The target is mammalian retinoic acid receptor responder protein 2.

Target sequence: MKCLLISLALWLGTVGTRGTEPELSETQRRSLQVALEEFHKHPPVQLAFQEIGVDRAEEVLFSAGTFVRLEFKLQQTNCPKKDWKKPECTIKPNGRRRKCLACIKMDPKGKILGRIVHCPILKQGPQDPQELQCIKIAQAGEDPHGYFLPGQFAFSRALRTK

Starting binder sequence: SNVTEKEIKDLFNEVLEYAQKLIKKFPHAKKELDKYMKQLRKLKKEMLKANKEEPQKIPEIYMRYHVVENKIIALGYKLEQ

The two are predicted to dock like this:
């Protein structure tokens, strides 16, 4: 049932939300802001990046909350990373771009149950670990039994800057 | 479809510059950070060579890059507490 719901929601989310309004629901927009905050906490990141497009947004309701999967692009600005929210931080022409995958789960009150953001500079990389990480994020707050692998926590911590 | 030389340089320079900032702020960690930076510089040379000669090797080199990056970031968190 949950696997069927994930597949159905991914299909419907891609068709139903692409290009119809600001292109993001309120939950998806909040999820994008969470992803941007997490990206800028990554210690090697020195400059602020601005989102320049969302390529795919998918949203699935689970028992514990809402799971959001975002594929989006960032482009470097001339501002320090601490200023990433400032409107005067304009995109740097020919600035470095990043393609990102974010998976975020929120409870009904908006509390973040899990988050991961992956914005590699190189496009080449294994996709299966990222997808497994997103599945683990989708399960956050659900049945507590048998839900974690040690390697998954290590990989998730490597993508976060906290 | 191929990774550019600029992308490879940007990848490694981002982490090398962070490590250099850590050395300036925490000089007592210089020995350990220099070791990681040396590993990154070696991986950078490997990736640049692979990009020209054997691009299929880049994913494995990139995984090794992440191992070193994670060590630098973990050390940074320890130093900043």
């Amino acid at each position: 049932m949950k696997c069927l719901l994930i597949s159905l929601a991914l299909w419907l989310g891609t068709v139903g939300t692409r290009g119809t309004e600001p292109e993001l629901s309120e939950t998806q927009r909040r999820s994008l802001q969470v992803a941007l905050e997490e990206f800028h906490k990554h210690p090697p990141v020195q400059l602020a990046f601005q989102e320049i497009g969302v390529d795919r947004a998918e949203e699935v309701l689970f028992s514990a909350g809402t799971f959001v999967r975002l594929e989006f692009k960032l482009q470097q600005t001339n501002c320090p990373k601490k200023d990433w929210k400032k409107p005067e931080c304009t995109i740097k022409p020919n600035g470095r771009r990043r393609k990102c995958l974010a998976c975020i789960k929120m409870d009904p009150k908006g509390k973040i149950l899990g988050r991961i953001v992956h914005c590699p500079i190189l496009k080449q990389g294994p996709q299966d670990p990222q997808e497994l990480q997103c599945i683990k994020i989708a399960q956050a707050g659900e049945d507590p039994h048998g839900y974690f692998l040690p390697g998954q926590f290590a990989f998730s911590r490597a993508l976060r800057t906290k | 479809s191929n990774v550019t030389e600029k992308e490879i340089k940007d990848l490694f320079n981002e982490v090398l510059e962070y490590a250099q900032k850590l050395i300036k702020k925490f000089p007592h960690a210089k020995k350990e950070l220099d070791k990681y930076m040396k590993q990154l510089r070696k991986l950078k040379k490997e990736m640049l060579k692979a990009n020209k000669e054997e691009p299929q090797k880049i994913p494995e080199i990139y995984m090794r890059y992440h191992v070193v990056e994670n060590k630098i970031i973990a050390l940074g968190y320890k130093l900043e507490q």

All structures and binding outcomes described here are computed, not measured.

## Design 1: E69R + Y77K

Where E69R + Y77K is made, the binder's predicted affinity slips. In its third helix, Glu69 originally hydrogen-bonds to target His42, and Tyr77 rests against target Pro43. The variant cannot be docked reliably, so its contacts are unknown. Reversing a charge or removing an aromatic ring could each be responsible, and the starting binder remains the parent sequence.

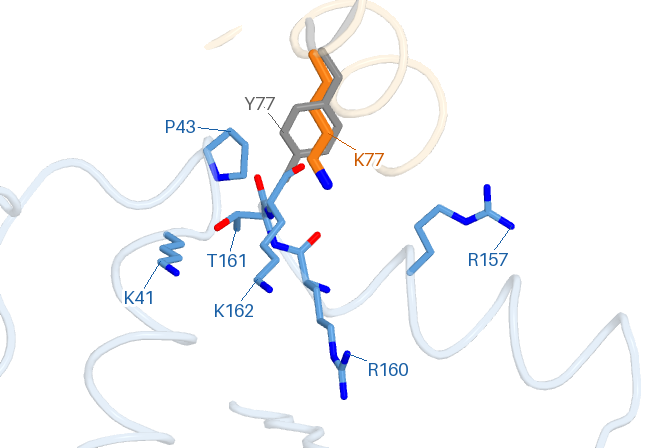
Y77K, with the variant laid onto the earlier pose near target Pro43; the old side chain is gray, the new one orange and target residues blue. Here and below, any dashes link polar atoms that lie close in one sampled model; only those that persist from model to model count as bonds in the text.

## Design 2: K21V

With K21V, the binder is expected to bind far more tightly. Lys21, in the first helix, lies against target Gln46 and hydrogen-bonds to it, whereas valine only grazes it. Meanwhile, binder Glu17 gains a salt bridge to target Arg96. Removing a lysine one helical turn away may free Glu17 to pair with the target. This design becomes the parent sequence.

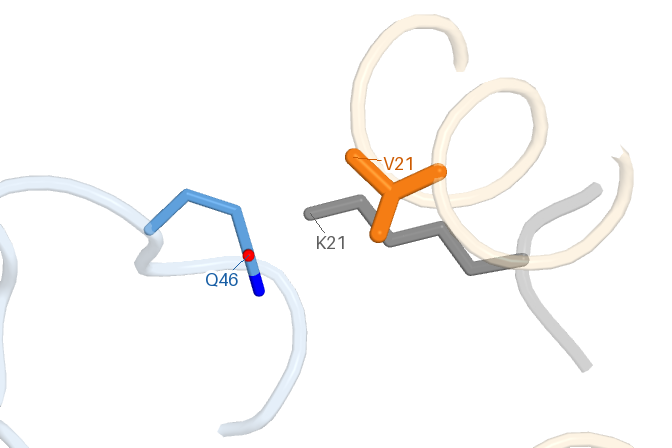
K21V beside target Gln46.

## Design 3: E17N

E17N on the binder lowers predicted binding relative to the parent sequence. Asparagine, shorter and uncharged, gives up the salt bridge to target Arg96 and finds no lasting replacement. This supports the inference that the ion pair contributes to the previous gain. Glu17 stays.

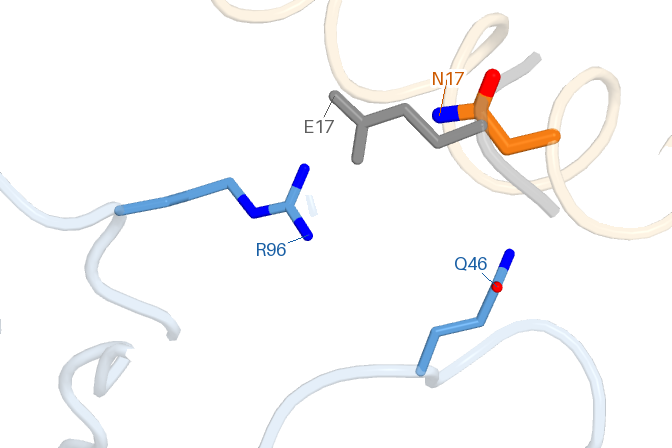
E17N with target Gln46 and Arg96.

## Design 4: M63L

The next swap is M63L, and the resulting binder is predicted to be about as tight as the parent sequence. Neither side chain at this third-helix position keeps contact with the target, so exchanging one hydrophobic residue for another probably leaves the interface undisturbed. Met63 is kept.

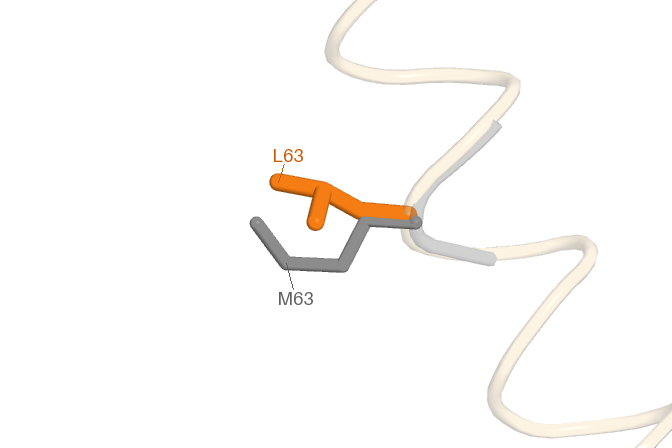
M63L, with no target residue close enough to be drawn.

## Design 5: N13D + V15I

For binding to the target, N13D + V15I is computed to be favorable. Both swaps lie in the first helix. Asp13, like the asparagine before it, only brushes target Arg96, and Ile15 takes over valine's contact with target Pro44. The added negative charge may attract the arginine, or the extra carbon may improve the fit, but neither swap can be credited alone. Both enter the parent sequence.

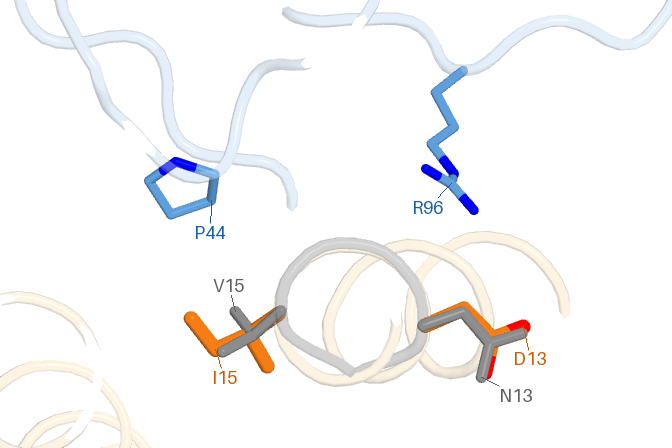
N13D + V15I with target Pro44 and Arg96.

## Design 6: L11F + I73K

Where L11F + I73K is made, predicted affinity falls steeply. Binder Phe11 meets target Ile121 and Leu122 as leucine does, and Lys73, in the third helix, still touches target Pro44. The unchanged partners do not explain the loss. A rigid ring may fit poorly between aliphatic side chains, or a charge may be costly against proline. Both swaps are dropped.

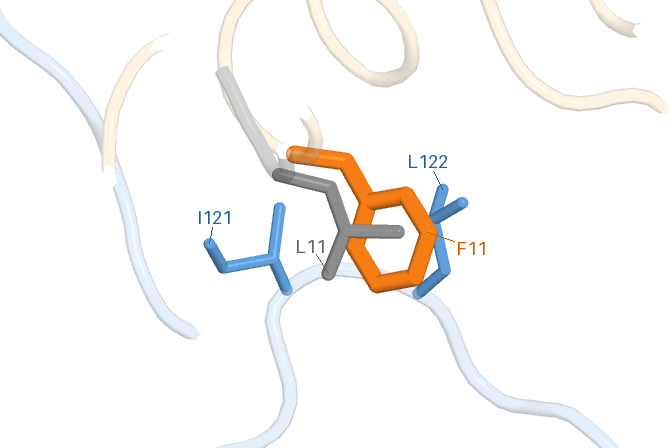
L11F beside target Ile121 and Leu122.

## Design 7: K44E

With K44E, the binder is expected to bind about as tightly as before. This second-helix position has no persistent target contact with either charge. Elsewhere, the salt bridge from binder Asp10 to target Arg96 disappears without evident cost, suggesting that it is dispensable. The parent sequence is unchanged.

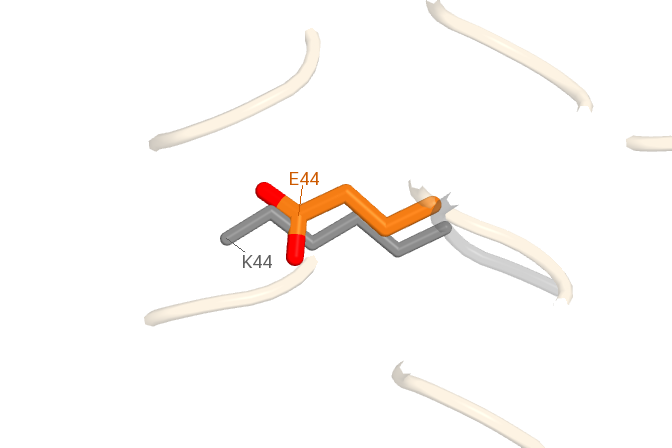
K44E, with no target residue near enough to show.

## Design 8: I73Y

I73Y sends predicted binding far below that of the parent sequence. Isoleucine touches target Pro44, and tyrosine keeps that contact while also lying against target His42 and hydrogen-bonding to it. However, binder Tyr77 loses its hold on target Pro43. The bulky ring probably displaces the neighboring packing, at a cost the hydrogen bond cannot repay. Ile73 is retained.

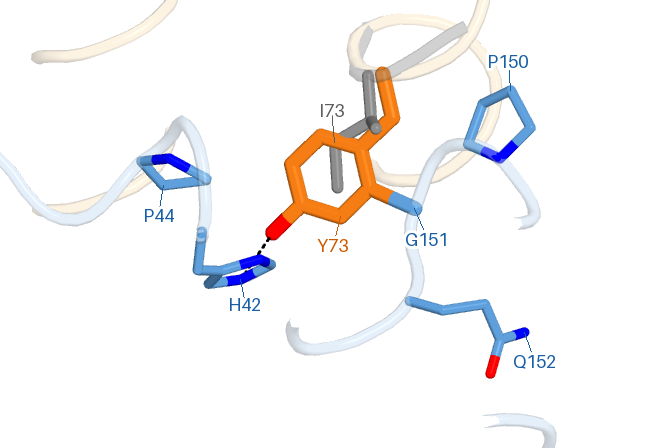
I73Y near target His42 and Pro44, with the old binder laid onto the new pose.

## Design 9: I15N

Testing I15N gives a binder predicted to be roughly as tight as the parent sequence. Asparagine sits against target Pro44 just as isoleucine does. Since a polar residue of similar size serves, position 15 apparently need not be hydrophobic, which cautions against attributing the gain in design 5 to a greasier side chain. Ile15 remains.

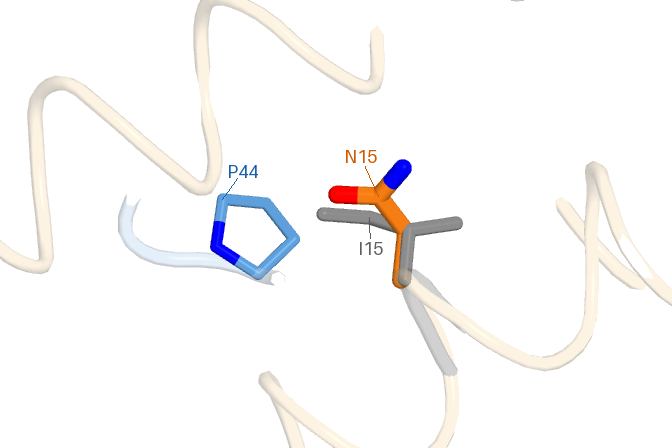
I15N beside target Pro44.

## Design 10: S1D + L11F

S1D + L11F is predicted to be unfavorable for binding. Residue 1, in the binder's opening loop, stays clear of the target either way. Phe11 keeps leucine's contact with target Ile121 but loses Leu122.

The surroundings also shift. Binder Val3 and Ile8 reach Ile121, and Glu7 pairs with target Lys99. Binder Met47 leaves Leu122, Tyr62 leaves target Gln124, and Asp10 loses its bridge to Arg96. Phenylalanine is the likelier cause, appearing in both this design and design 6, although it is never tested alone. Neither swap is kept.

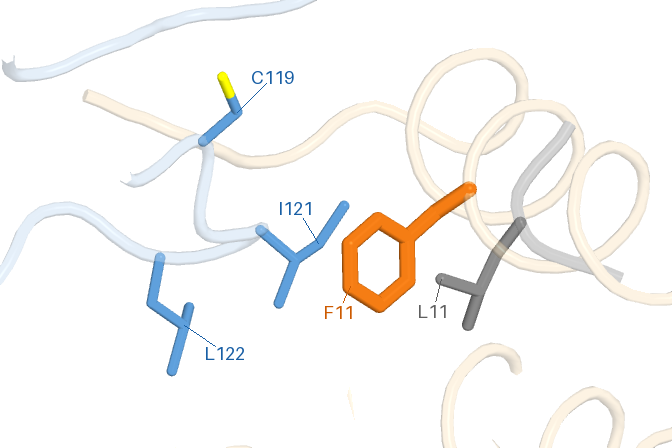
L11F with target Cys119, Ile121 and Leu122.

## Design 11: I15W + Y18W

Where I15W + Y18W is made, modelled affinity drops sharply. Trp15 adds target His42 to the existing Pro44 contact. Trp18 covers target Pro43 and Pro44, as tyrosine does, and adds a hydrogen bond to the Pro43 backbone. Yet binder Ile73 loses Pro44, and Met47 loses target Leu122. Two large rings on adjacent helical turns may crowd the proline loop, though their separate effects are unknown. The parent sequence stands.

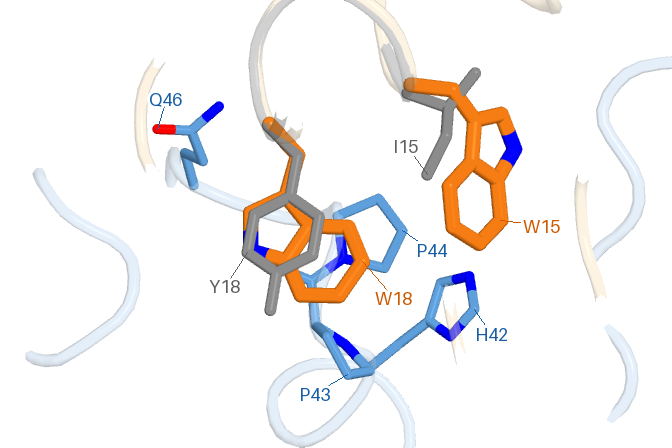
I15W + Y18W with target His42, Pro43, Pro44 and Gln46.

## Design 12: L11M

With L11M, the binder is expected to bind more tightly. Methionine retains leucine's contacts with target Ile121 and Leu122. Nearby, binder Lys6 gains a hydrogen bond to the backbone of target Gly95, Glu7 forms a salt bridge with target Lys99, and Asp10 settles against Ile121. The Asp10 bridge to Arg96 and the Met47 contact with Leu122 are lost.

Unbranched and flexible, methionine may let the first helix seat itself better than leucine or phenylalanine allows. This design becomes the parent sequence.

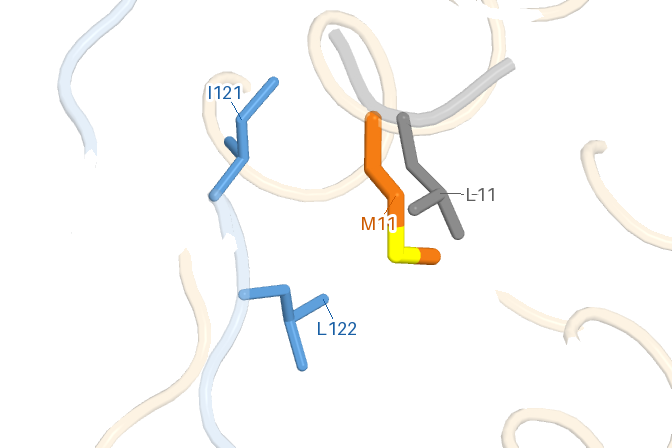
L11M beside target Ile121 and Leu122.

## Design 13: R41E + I73L

R41E + I73L leaves predicted binding essentially level with the parent sequence. Position 41, in the binder's second helix, makes no sustained target contact before or after. Leu73 keeps isoleucine's contact with target Pro44 and also reaches His42. Taken with the lysine and tyrosine designs, this suggests that a medium aliphatic side chain suits the site. Neither swap is carried forward.

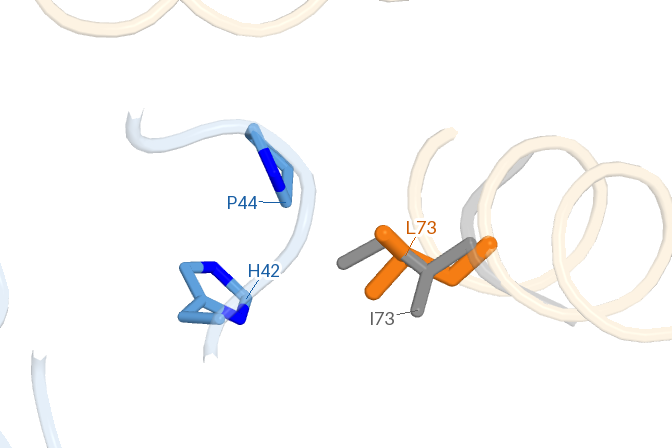
I73L with target His42 and Pro44.

## Design 14: P59S

When P59S is evaluated, the binder is predicted to hold the target about as well as the parent sequence does. Proline and serine both merely skim target Gln124 from the third helix. Binder Lys6 loses its hydrogen bond to target Gly95, so that bond seems inessential. Pro59 stays.

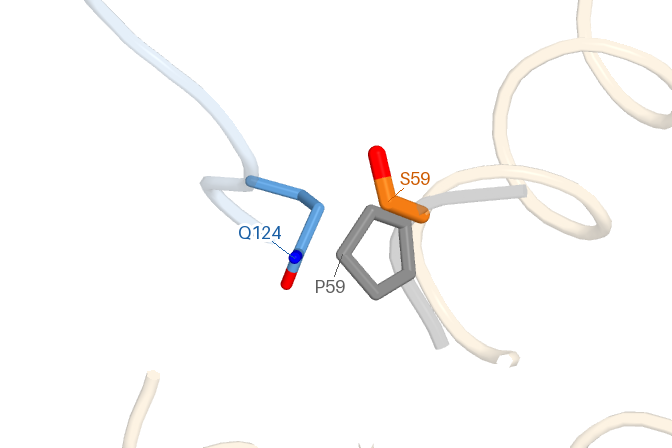
P59S beside target Gln124.

## Design 15: P59L

P59L has little computed effect on binding. Leucine turns proline's glancing touch into a full contact with target Gln124, while the Lys6 bond to Gly95 again disappears. Hydrophobic bulk probably earns little against this polar loop residue, and the swap is not adopted.

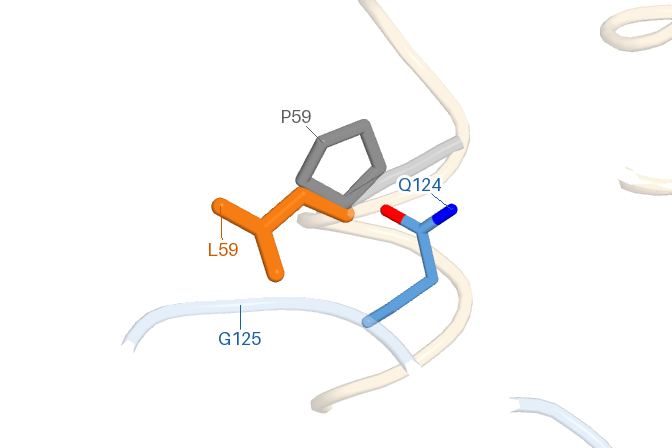
P59L with target Gln124 and Gly125.

## Design 16: D10Q + Y62D

Where D10Q + Y62D is made, predicted affinity plunges. Gln10 preserves aspartate's contacts with target Arg96 and Ile121, but not its charge. Tyr62, in the third helix, lies against target Leu122 and Gln124 and hydrogen-bonds to the Leu122 backbone, whereas the short Asp62 scarcely reaches either residue. Binder Lys6 also detaches from target Asn94 and Gly95. Losing the tyrosine is the more plausible cause, though the swaps are not separated. Both are discarded.

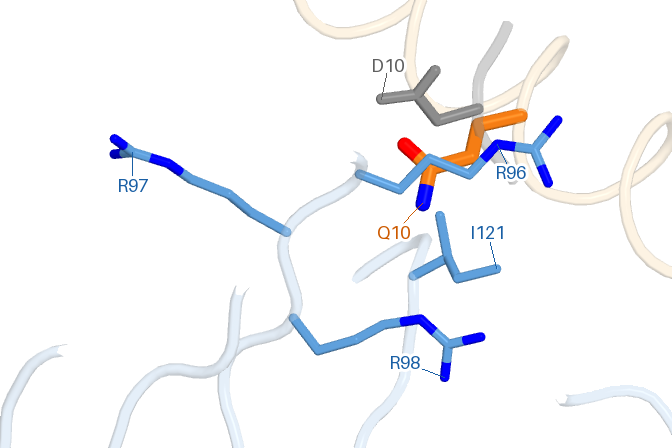
D10Q with target Arg96, Arg97, Arg98 and Ile121.

## What the predictions favor

The best binder overall is design 12, carrying L11M + N13D + V15I + K21V. Its interface is modelled with confidence, and it is predicted to bind far better than the starting binder.

Final binder sequence: SNVTEKEIKDMFDEILEYAQVLIKKFPHAKKELDKYMKQLRKLKKEMLKANKEEPQKIPEIYMRYHVVENKIIALGYKLEQ

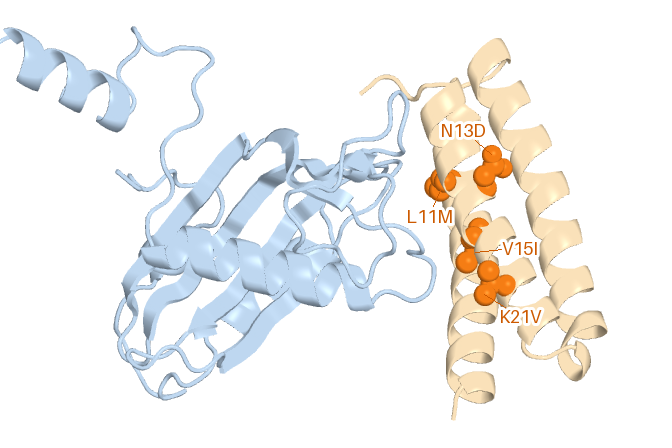
The final complex, with the target pale blue, the binder pale orange and side chains that differ from the start as orange spheres.

The predictions favor a binder that covers two nonpolar patches and places acids beside the target's basic residues. At target Ile121 and Leu122, flexible Met11 is preferred, supported by Val3 and by Tyr62 with its ring and backbone hydrogen bond. At target Pro43 and Pro44, the favored arrangement has Tyr18 and Tyr77, isoleucine or leucine at 73, and a modest side chain at 15, which may be polar.

Binder Glu17, Glu14 and Glu7 pair with target Arg96, Arg98 and Lys99, respectively, although only Glu17 is tested directly. Valine is strongly preferred to lysine at binder position 21, while positions 41, 44, 59 and 63 appear tolerant.

The predictions argue against tyrosine at 73 and against removing the acid at 17. On the evidence of paired swaps only, they also discourage phenylalanine at 11, tryptophans at 15 and 18, positive charges at 69, 73 and 77, and D10Q + Y62D. Around the target's proline loop especially, extra contacts appear to be a poor trade when the bulk that makes them displaces existing packing.